# Mutations in a minibinder against very short patch repair endonuclease

The target is very short patch repair endonuclease from Pseudomonadota.

Target sequence: MADTVSPEVRSRMMAANRRRDTGPELLVRRHLHARGLRFRLDVRKLPGSPDLVLARHRAAIFVHGCYWHRHQGCRFATTPKSNQAFWTTKFARNVERDERAIATLLHMGWRVGVVWECALKKDNRDASLSALVAWVHGNSDRTDIPARAPG

Starting binder: QKELTREELLKELEKLLREFRKAMKKHGPKGIDIFFRLVAKFLKNYNLSEEDLDYFDRKFEREFDLFRDRFR

Predicted complex (target, then binder):
């Protein structure tokens, strides 16, 4: 069947998608802005296209959905019921891509923080965002929020 | 697998999103499984370059998160 969607309809659909940033990304962005931190959004020329980049602090921040980015040990990282072999392979590729991007950023001298969606749920939100701000002001090259469990 | 330009792939994505939105309207949260079927079909039907794979993967992730958040 031929595609009949007009350019005007397509543009409106894409604009609507862009205006609906995810809740976790908005929470991080608003929190950093409220504390006077300056950042750029969606920096596509950096590996992995970090969601926020604070150039003054040489910090790249990823806000990861736990499902799509396969947060290890997280209850929200379940698997689709259909096409399981396909999705297992696809999700493994997602993890490898994320790991490569982070490794490359660290090699380039960037500090890298990953904030998982589960850390921004209502009960943990304030502590997680405070930890992120503290990391931005510190000198550690890497953080996960929540922190990874010890070995 | 088909070889399409990014512009042509965006048109195909729009068709996928229309089908997904119909599934969500009809089935509510249960429609999310249909999302995964449609994405798998899209990726199997088109021969995407490495750049396009990363580009469309980000779009699928955002669509998944936006619709899931509506039902949480």

All structures and binding effects described here are computed, not measured.

1. Against the starting binder, the first parent, Lys59Gln/Asp65Val likely wins on binding. Both positions lie in helix 3 and initially lack stable contacts. Gln59 still has none, but Val65 packs against target Thr22, as does binder Arg62. A small nonpolar side chain may suit this spot better than a carboxylate. The mutant becomes the parent.

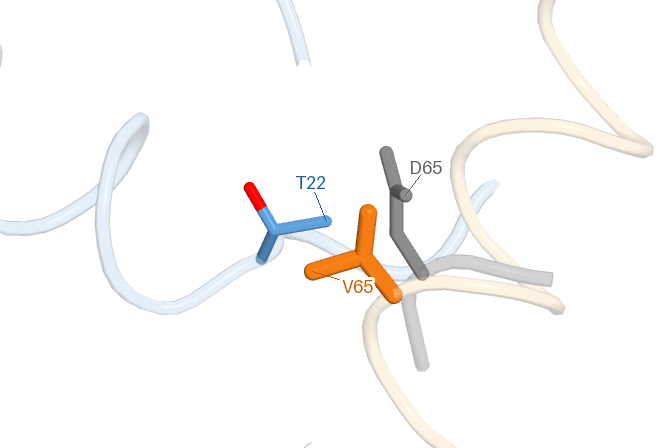
Asp65Val beside target Thr22, with the old side chain gray, the new one orange and target residues blue. These views use one predicted model apiece and draw its polar contacts as dashes; some don't hold up in repeat predictions, and the text doesn't count them.

2. Once Asp33Tyr/Phe36Met/Asp57Ser/Phe64Ala is introduced, the binder is expected to grip far more loosely, and no reliable complex emerges. In the parent, Phe36 and Phe64 both touch target Tyr67 and Trp68, while Asp57 hydrogen-bonds to Trp68 and pairs with target Lys90. Asp33 has no regular partner. Shortening residues 57 and 64 could remove important support, but the four effects cannot be separated.

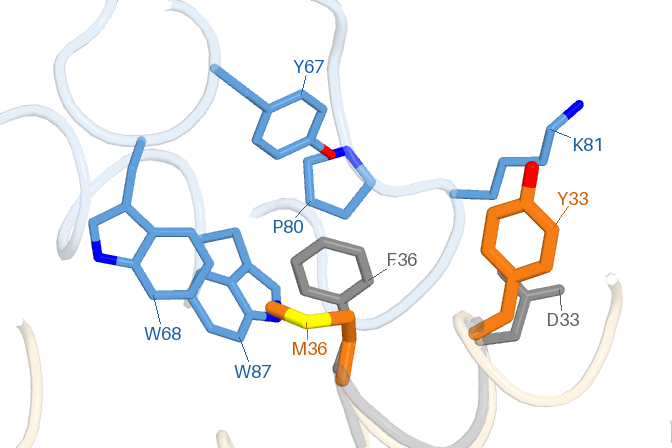
Phe36Met and Asp33Tyr, overlaid on the parent's pose, near target Tyr67, Trp68, Pro80, Lys81 and Trp87.

3. Carrying Arg37Gln/Arg58Lys/Gln59Asn/Glu63Asp, the binder is predicted to be impaired in binding. Arg58 in helix 3 bridges target Glu25 and Asp51; lysine keeps only the Asp51 bridge and adds a backbone hydrogen bond to target Ser49. Asn59 and Asp63 engage target Arg20, and Gln37 remains peripheral. These gains may not make up for arginine's broader reach across two acids.

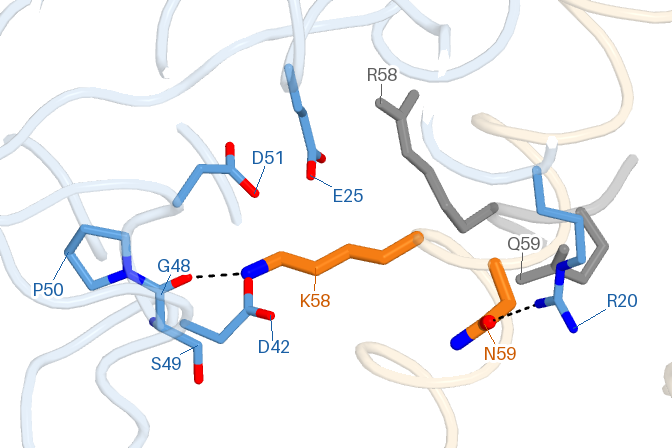
Arg58Lys and Gln59Asn near target Arg20, Glu25, Ser49 and Asp51.

4. Should Leu10Asp/Leu53Gln/Glu61His/Phe64Met be introduced, modelled recognition deteriorates sharply, and the binder shifts. His61 lacks the hydrogen bonds that Glu61 makes to target His69 and the Gly65 backbone, and Met64 keeps target Tyr67 but loses Trp68. Gln53 only grazes the target and Asp10 has no partner. The missing hydrogen bonds are one plausible cause.

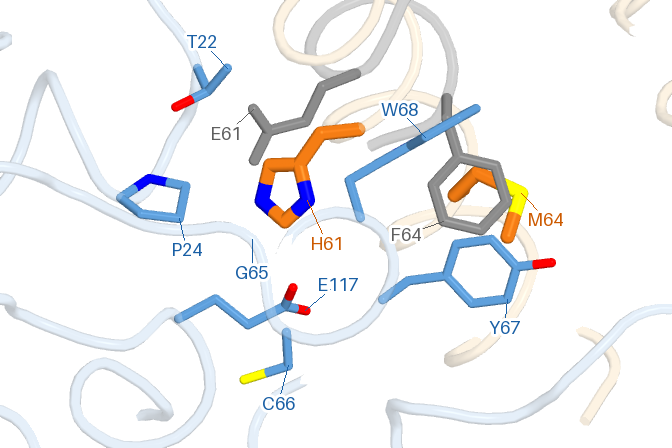
Glu61His and Phe64Met near target Gly65, Tyr67 and Trp68.

5. If Glu7Asp/Arg37Asp/Phe64Ile is engineered in, the target is predicted to find the binder an essentially unchanged partner. Ile64 retains phenylalanine's contacts with target Tyr67 and Trp68, suggesting that hydrophobic bulk suffices without a ring. Asp7 reaches target Val5 and Val9, and Asp37 hydrogen-bonds to target Ser82 and Asn83, but other contacts lapse. The parent is retained.

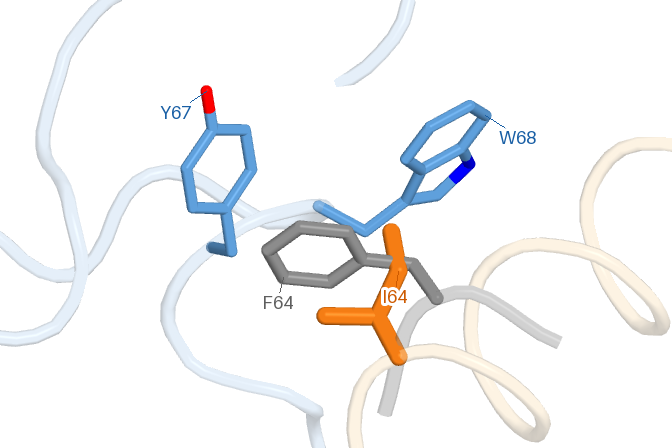
Phe64Ile beside target Tyr67 and Trp68.

6. For Leu17Ile/Glu61Asp, computed binding is roughly steady. Residue 17 in helix 1 stays off the interface. Asp61, though shorter than glutamate, preserves the hydrogen bonds to target Gly65 and His69 and the packing on Trp68. Either acid apparently serves here, and the parent stands.

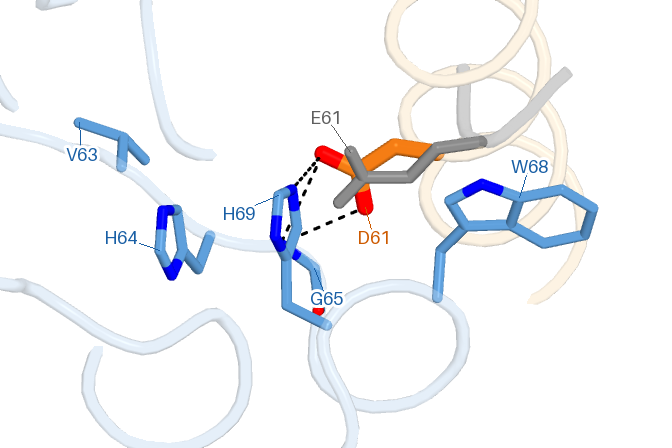
Glu61Asp near target Gly65, Trp68 and His69.

7. Against the parent, Lys44Glu/Arg68Glu/Arg72Gln likely ties on binding and is not kept. Glu44 in helix 2 rests on target Phe86 as lysine does. Near the binder's C-terminus, Glu68 turns a salt bridge with target Glu117 into a like-charge encounter, but both arginines' repulsion from target Lys121 disappears. These effects may cancel.

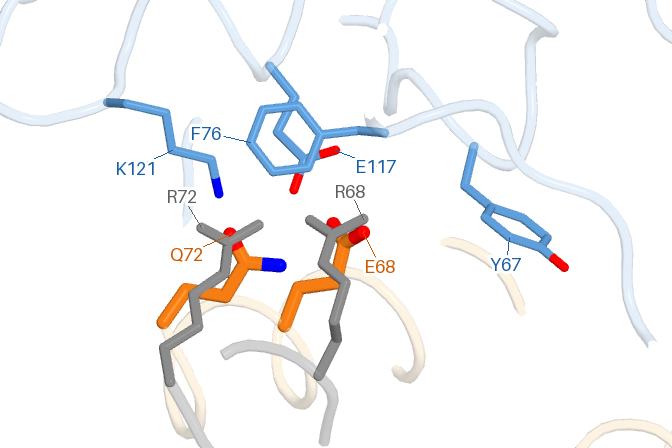
Arg68Glu and Arg72Gln near target Phe76, Glu117 and Lys121.

8. Once Leu53Glu/Asp57Leu is introduced, the binder is expected to hold the target more loosely. Glu53 forms new salt bridges with target Lys90 and Arg93. Leu57 packs on target Trp68 and Trp87 but forfeits aspartate's hydrogen bonds to Trp68 and its bridge to Lys90. Nonpolar packing seems a poor substitute for those polar interactions.

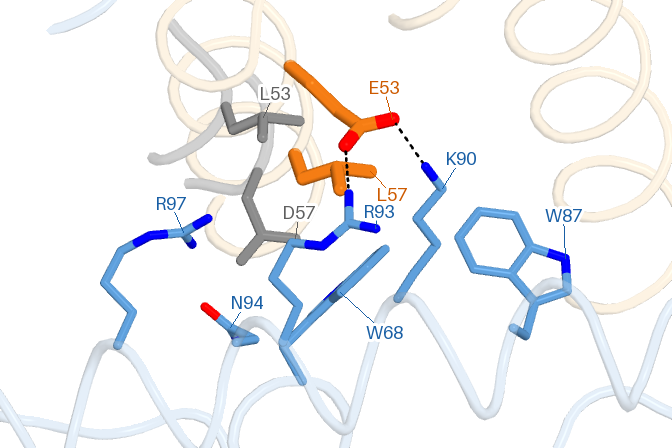
Asp57Leu and Leu53Glu near target Trp68, Trp87, Lys90 and Arg93.

9. Carrying Leu10Glu/Glu50Asp/Asp57Ile, the binder is predicted to be severely impaired. Asp50 gains bridges to target Arg93 and Arg97, and Glu10 makes no lasting contact. Ile57 keeps only the packing on target Trp68; the binder moves, and its Glu61 loses the hydrogen bond to target His69. This again suggests that the carboxylate at 57 helps position helix 3.

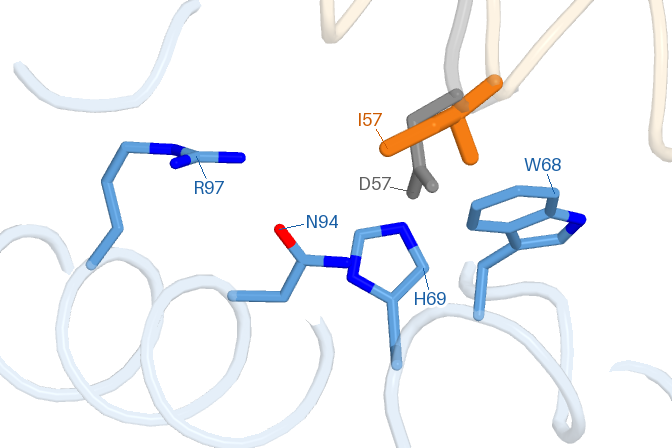
Asp57Ile, with the parent overlaid on the new pose, near target Trp68, His69, Asn94 and Arg97.

10. Should Arg6Lys/Arg58Ser/Phe60Lys be introduced, predicted recognition deteriorates greatly, leaving no dependable model of the complex. Arg6 has no stable contact to lose. Serine, however, cannot replace Arg58's bridges to target Glu25 and Asp51, and lysine puts a charge where Phe60 meets target Trp68. Either change could be responsible.

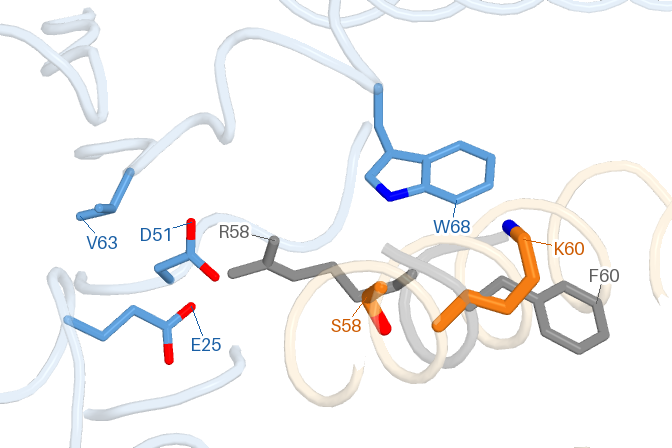
Arg58Ser and Phe60Lys near target Glu25, Asp51 and Trp68.

11. If Phe35Leu/Val39Tyr is engineered in, the target is expected to find the binder about as tight a partner as before. Within helix 2, residue 35 loses its contact with target Trp68, while residue 39 switches from target Trp87 to Trp68. One ring may stand in for the other. The parent is unchanged.

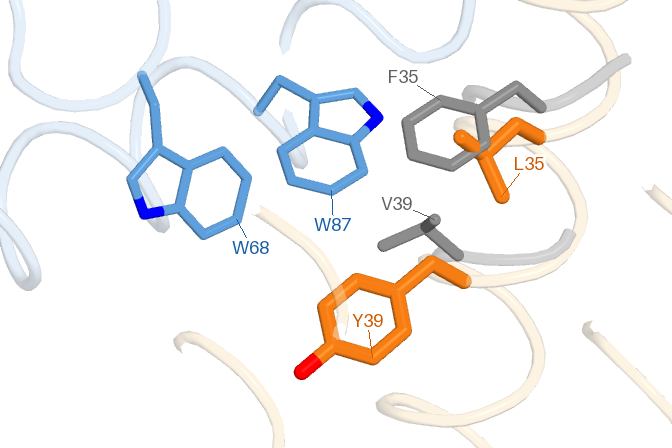
Val39Tyr and Phe35Leu beside target Trp68 and Trp87.

12. For Asp54Glu/Glu61Asp/Arg62Lys/Glu63Asp, computed binding is higher. All four mutations conserve charge in helix 3. Asp63 forms a salt bridge with target Arg20, which glutamate only brushes, and Asp61 keeps its hydrogen bonds while adding packing on target His69. Lys62 retains target Glu25 and Asp51 but gives up Asp42 and Thr22, and Glu54 packs on target Arg97 instead of bridging it. The contacts point to no single cause. This mutant becomes the parent.

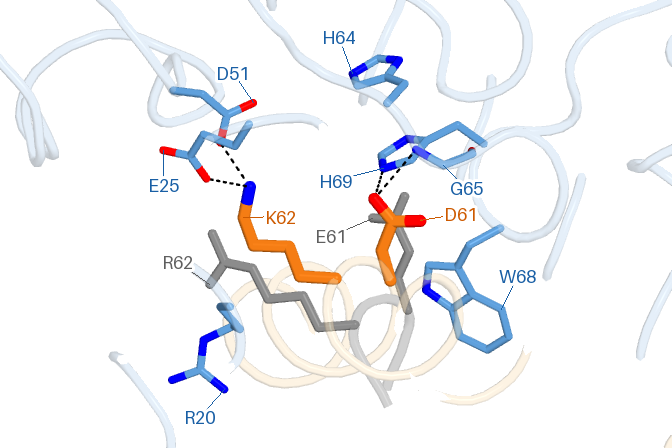
Arg62Lys and Glu61Asp near target Arg20, Glu25, Asp51, Gly65, Trp68 and His69.

13. Against the new parent, Arg37Lys/Tyr55Glu/Arg72Leu likely ties on binding. Lys37 still rests on target Ser82, and Glu55 gains a bridge to target Arg44. Leu72 sheds both packing on target Phe76 and repulsion from target Arg75 and Lys121. These positions appear permissive, and the mutations are not kept.

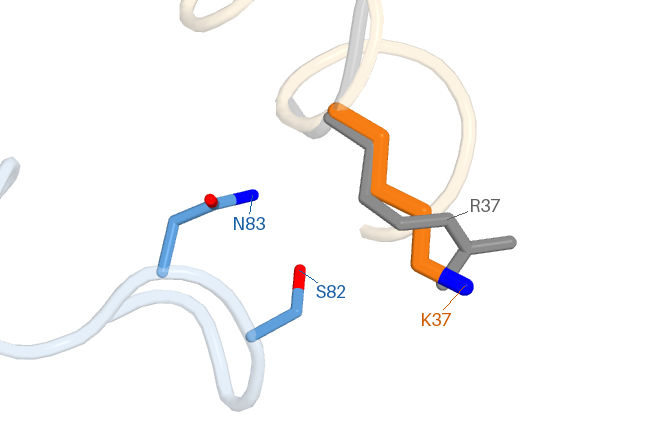
Arg37Lys beside target Ser82 and Asn83.

14. Once Phe36Met/Lys62Arg/Val65Ser is introduced, the modelled grip is about as tight as the parent's, which is retained. Met36 keeps target Tyr67, Pro80 and Trp87, losing only Trp68. Arg62 regains target Asp42 but crowds the positive target Arg20. Ser65 trades packing on target Pro24 and Glu117 for a hydrogen bond to Glu117, so this position need not be hydrophobic.

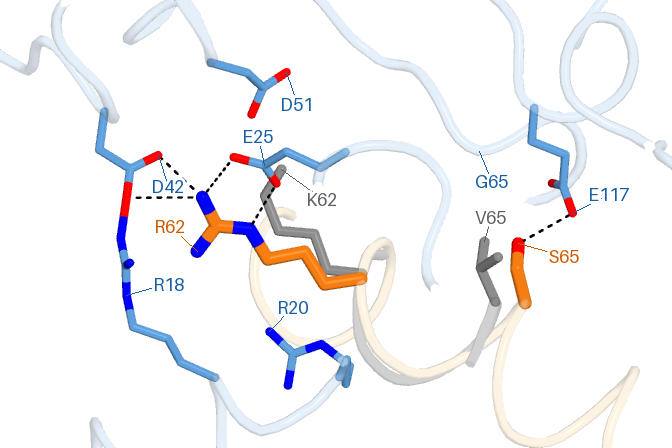
Lys62Arg and Val65Ser near target Arg20, Glu25, Asp42, Asp51 and Glu117.

15. Carrying Glu7Ala/Leu10Lys/Phe60Tyr/Asp69Glu, the binder is predicted to be greatly impaired. In helix 1, residues 7 and 10 lose their contacts with target Val9 and Met13, respectively. Tyr60 still packs on target Trp68, and Glu69 keeps the bridge to target Lys121 while reaching Pro24. The added hydroxyl at 60 might be poorly accommodated, but the contacts do not explain so large a loss.

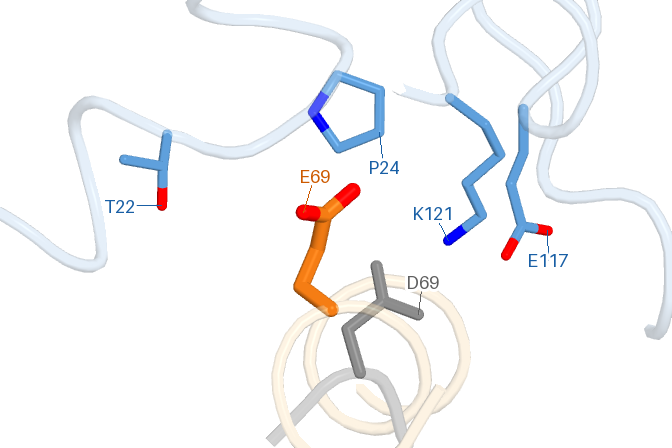
Asp69Glu near target Pro24, Glu117 and Lys121.

16. Should Leu10Lys/Arg37Met be introduced, predicted recognition continues much as before, and the parent stays. Lys10 again loses target Met13, and Met37 only skims target Ser82 and Asn83. Binder Asp33 and Glu50 gain bridges to target Lys81 and Arg93, respectively. Leu10Lys alone is therefore unlikely to explain the preceding mutant's loss.

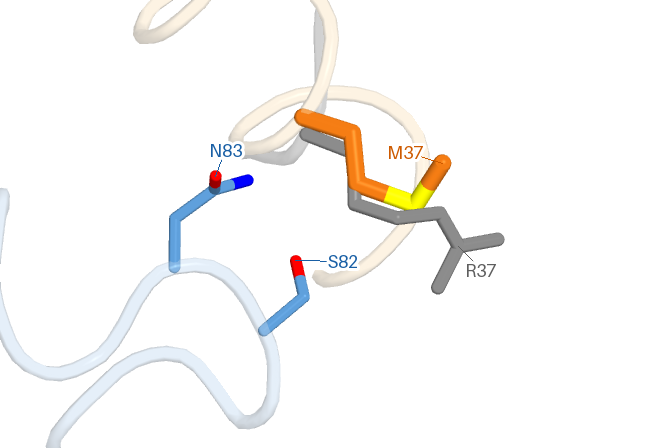
Arg37Met beside target Ser82 and Asn83.

17. If Arg6Met/Phe36Met/Leu53Glu is engineered in, the target is predicted to find the binder a tighter partner. Met6 gives helix 1 a new nonpolar contact with target Val9, and binder Leu10 gains target Val9 and Arg12. Met36 again holds target Tyr67, Pro80 and Trp87. Glu53 bridges target Lys90 and Arg93, this time with binder Asp57 intact. Added packing and charge pairing may both contribute, and the mutant is kept.

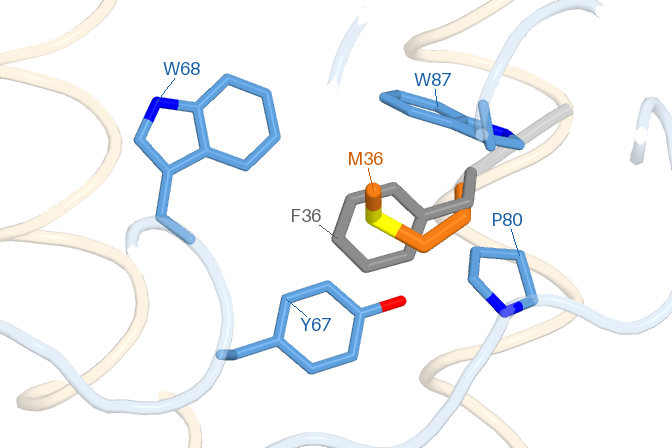
Phe36Met among target Tyr67, Trp68, Pro80 and Trp87.

The best design combines the mutations of mutants 1, 12 and 17. It is predicted to bind far better than the starting binder, with a confidently modelled interface.

Final binder: QKELTMEELLKELEKLLREFRKAMKKHGPKGIDIFMRLVAKFLKNYNLSEEDEEYFDRQFDKDFVLFRDRFR

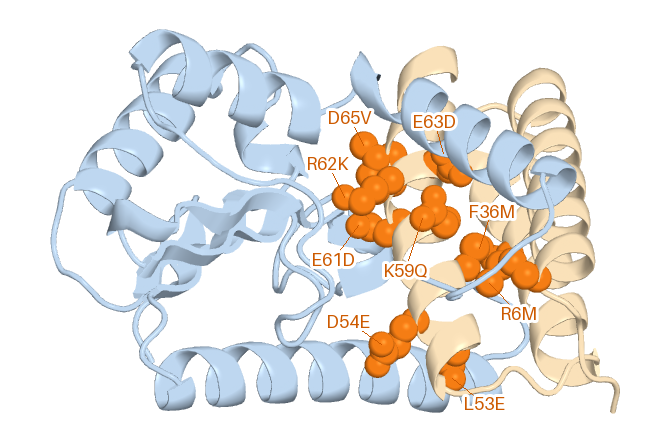
The final complex, with the target pale blue, the binder pale orange and side chains that differ from the start as orange spheres.

The predictions favor a binder that covers target Tyr67, Trp68, Phe86 and Trp87 with hydrophobic side chains: Met or Phe at 36, Val39, Ala40 and Leu43, Phe at 60, and Phe or Ile at 64. Nonpolar residues at 6 and 10 can extend the interface to target Val9 and Met13.

Around this core, they favor matched polar groups: Asp57 for target Trp68 and Lys90, Asp or Glu at 61 for target Gly65 and His69, and Glu53 for target Lys90 and Arg93. Arg58, with Lys or Arg at 62, complements the acidic patch of target Glu25, Asp42 and Asp51. Binder positions 37 and 72 tolerate varied side chains.

The predictions disfavor removing the acid at 57 or 61, replacing Arg58 or Phe60, and placing Ala or Met at 64 or an acid at 10. Each of these changes comes with other mutations, so its individual cost remains an inference.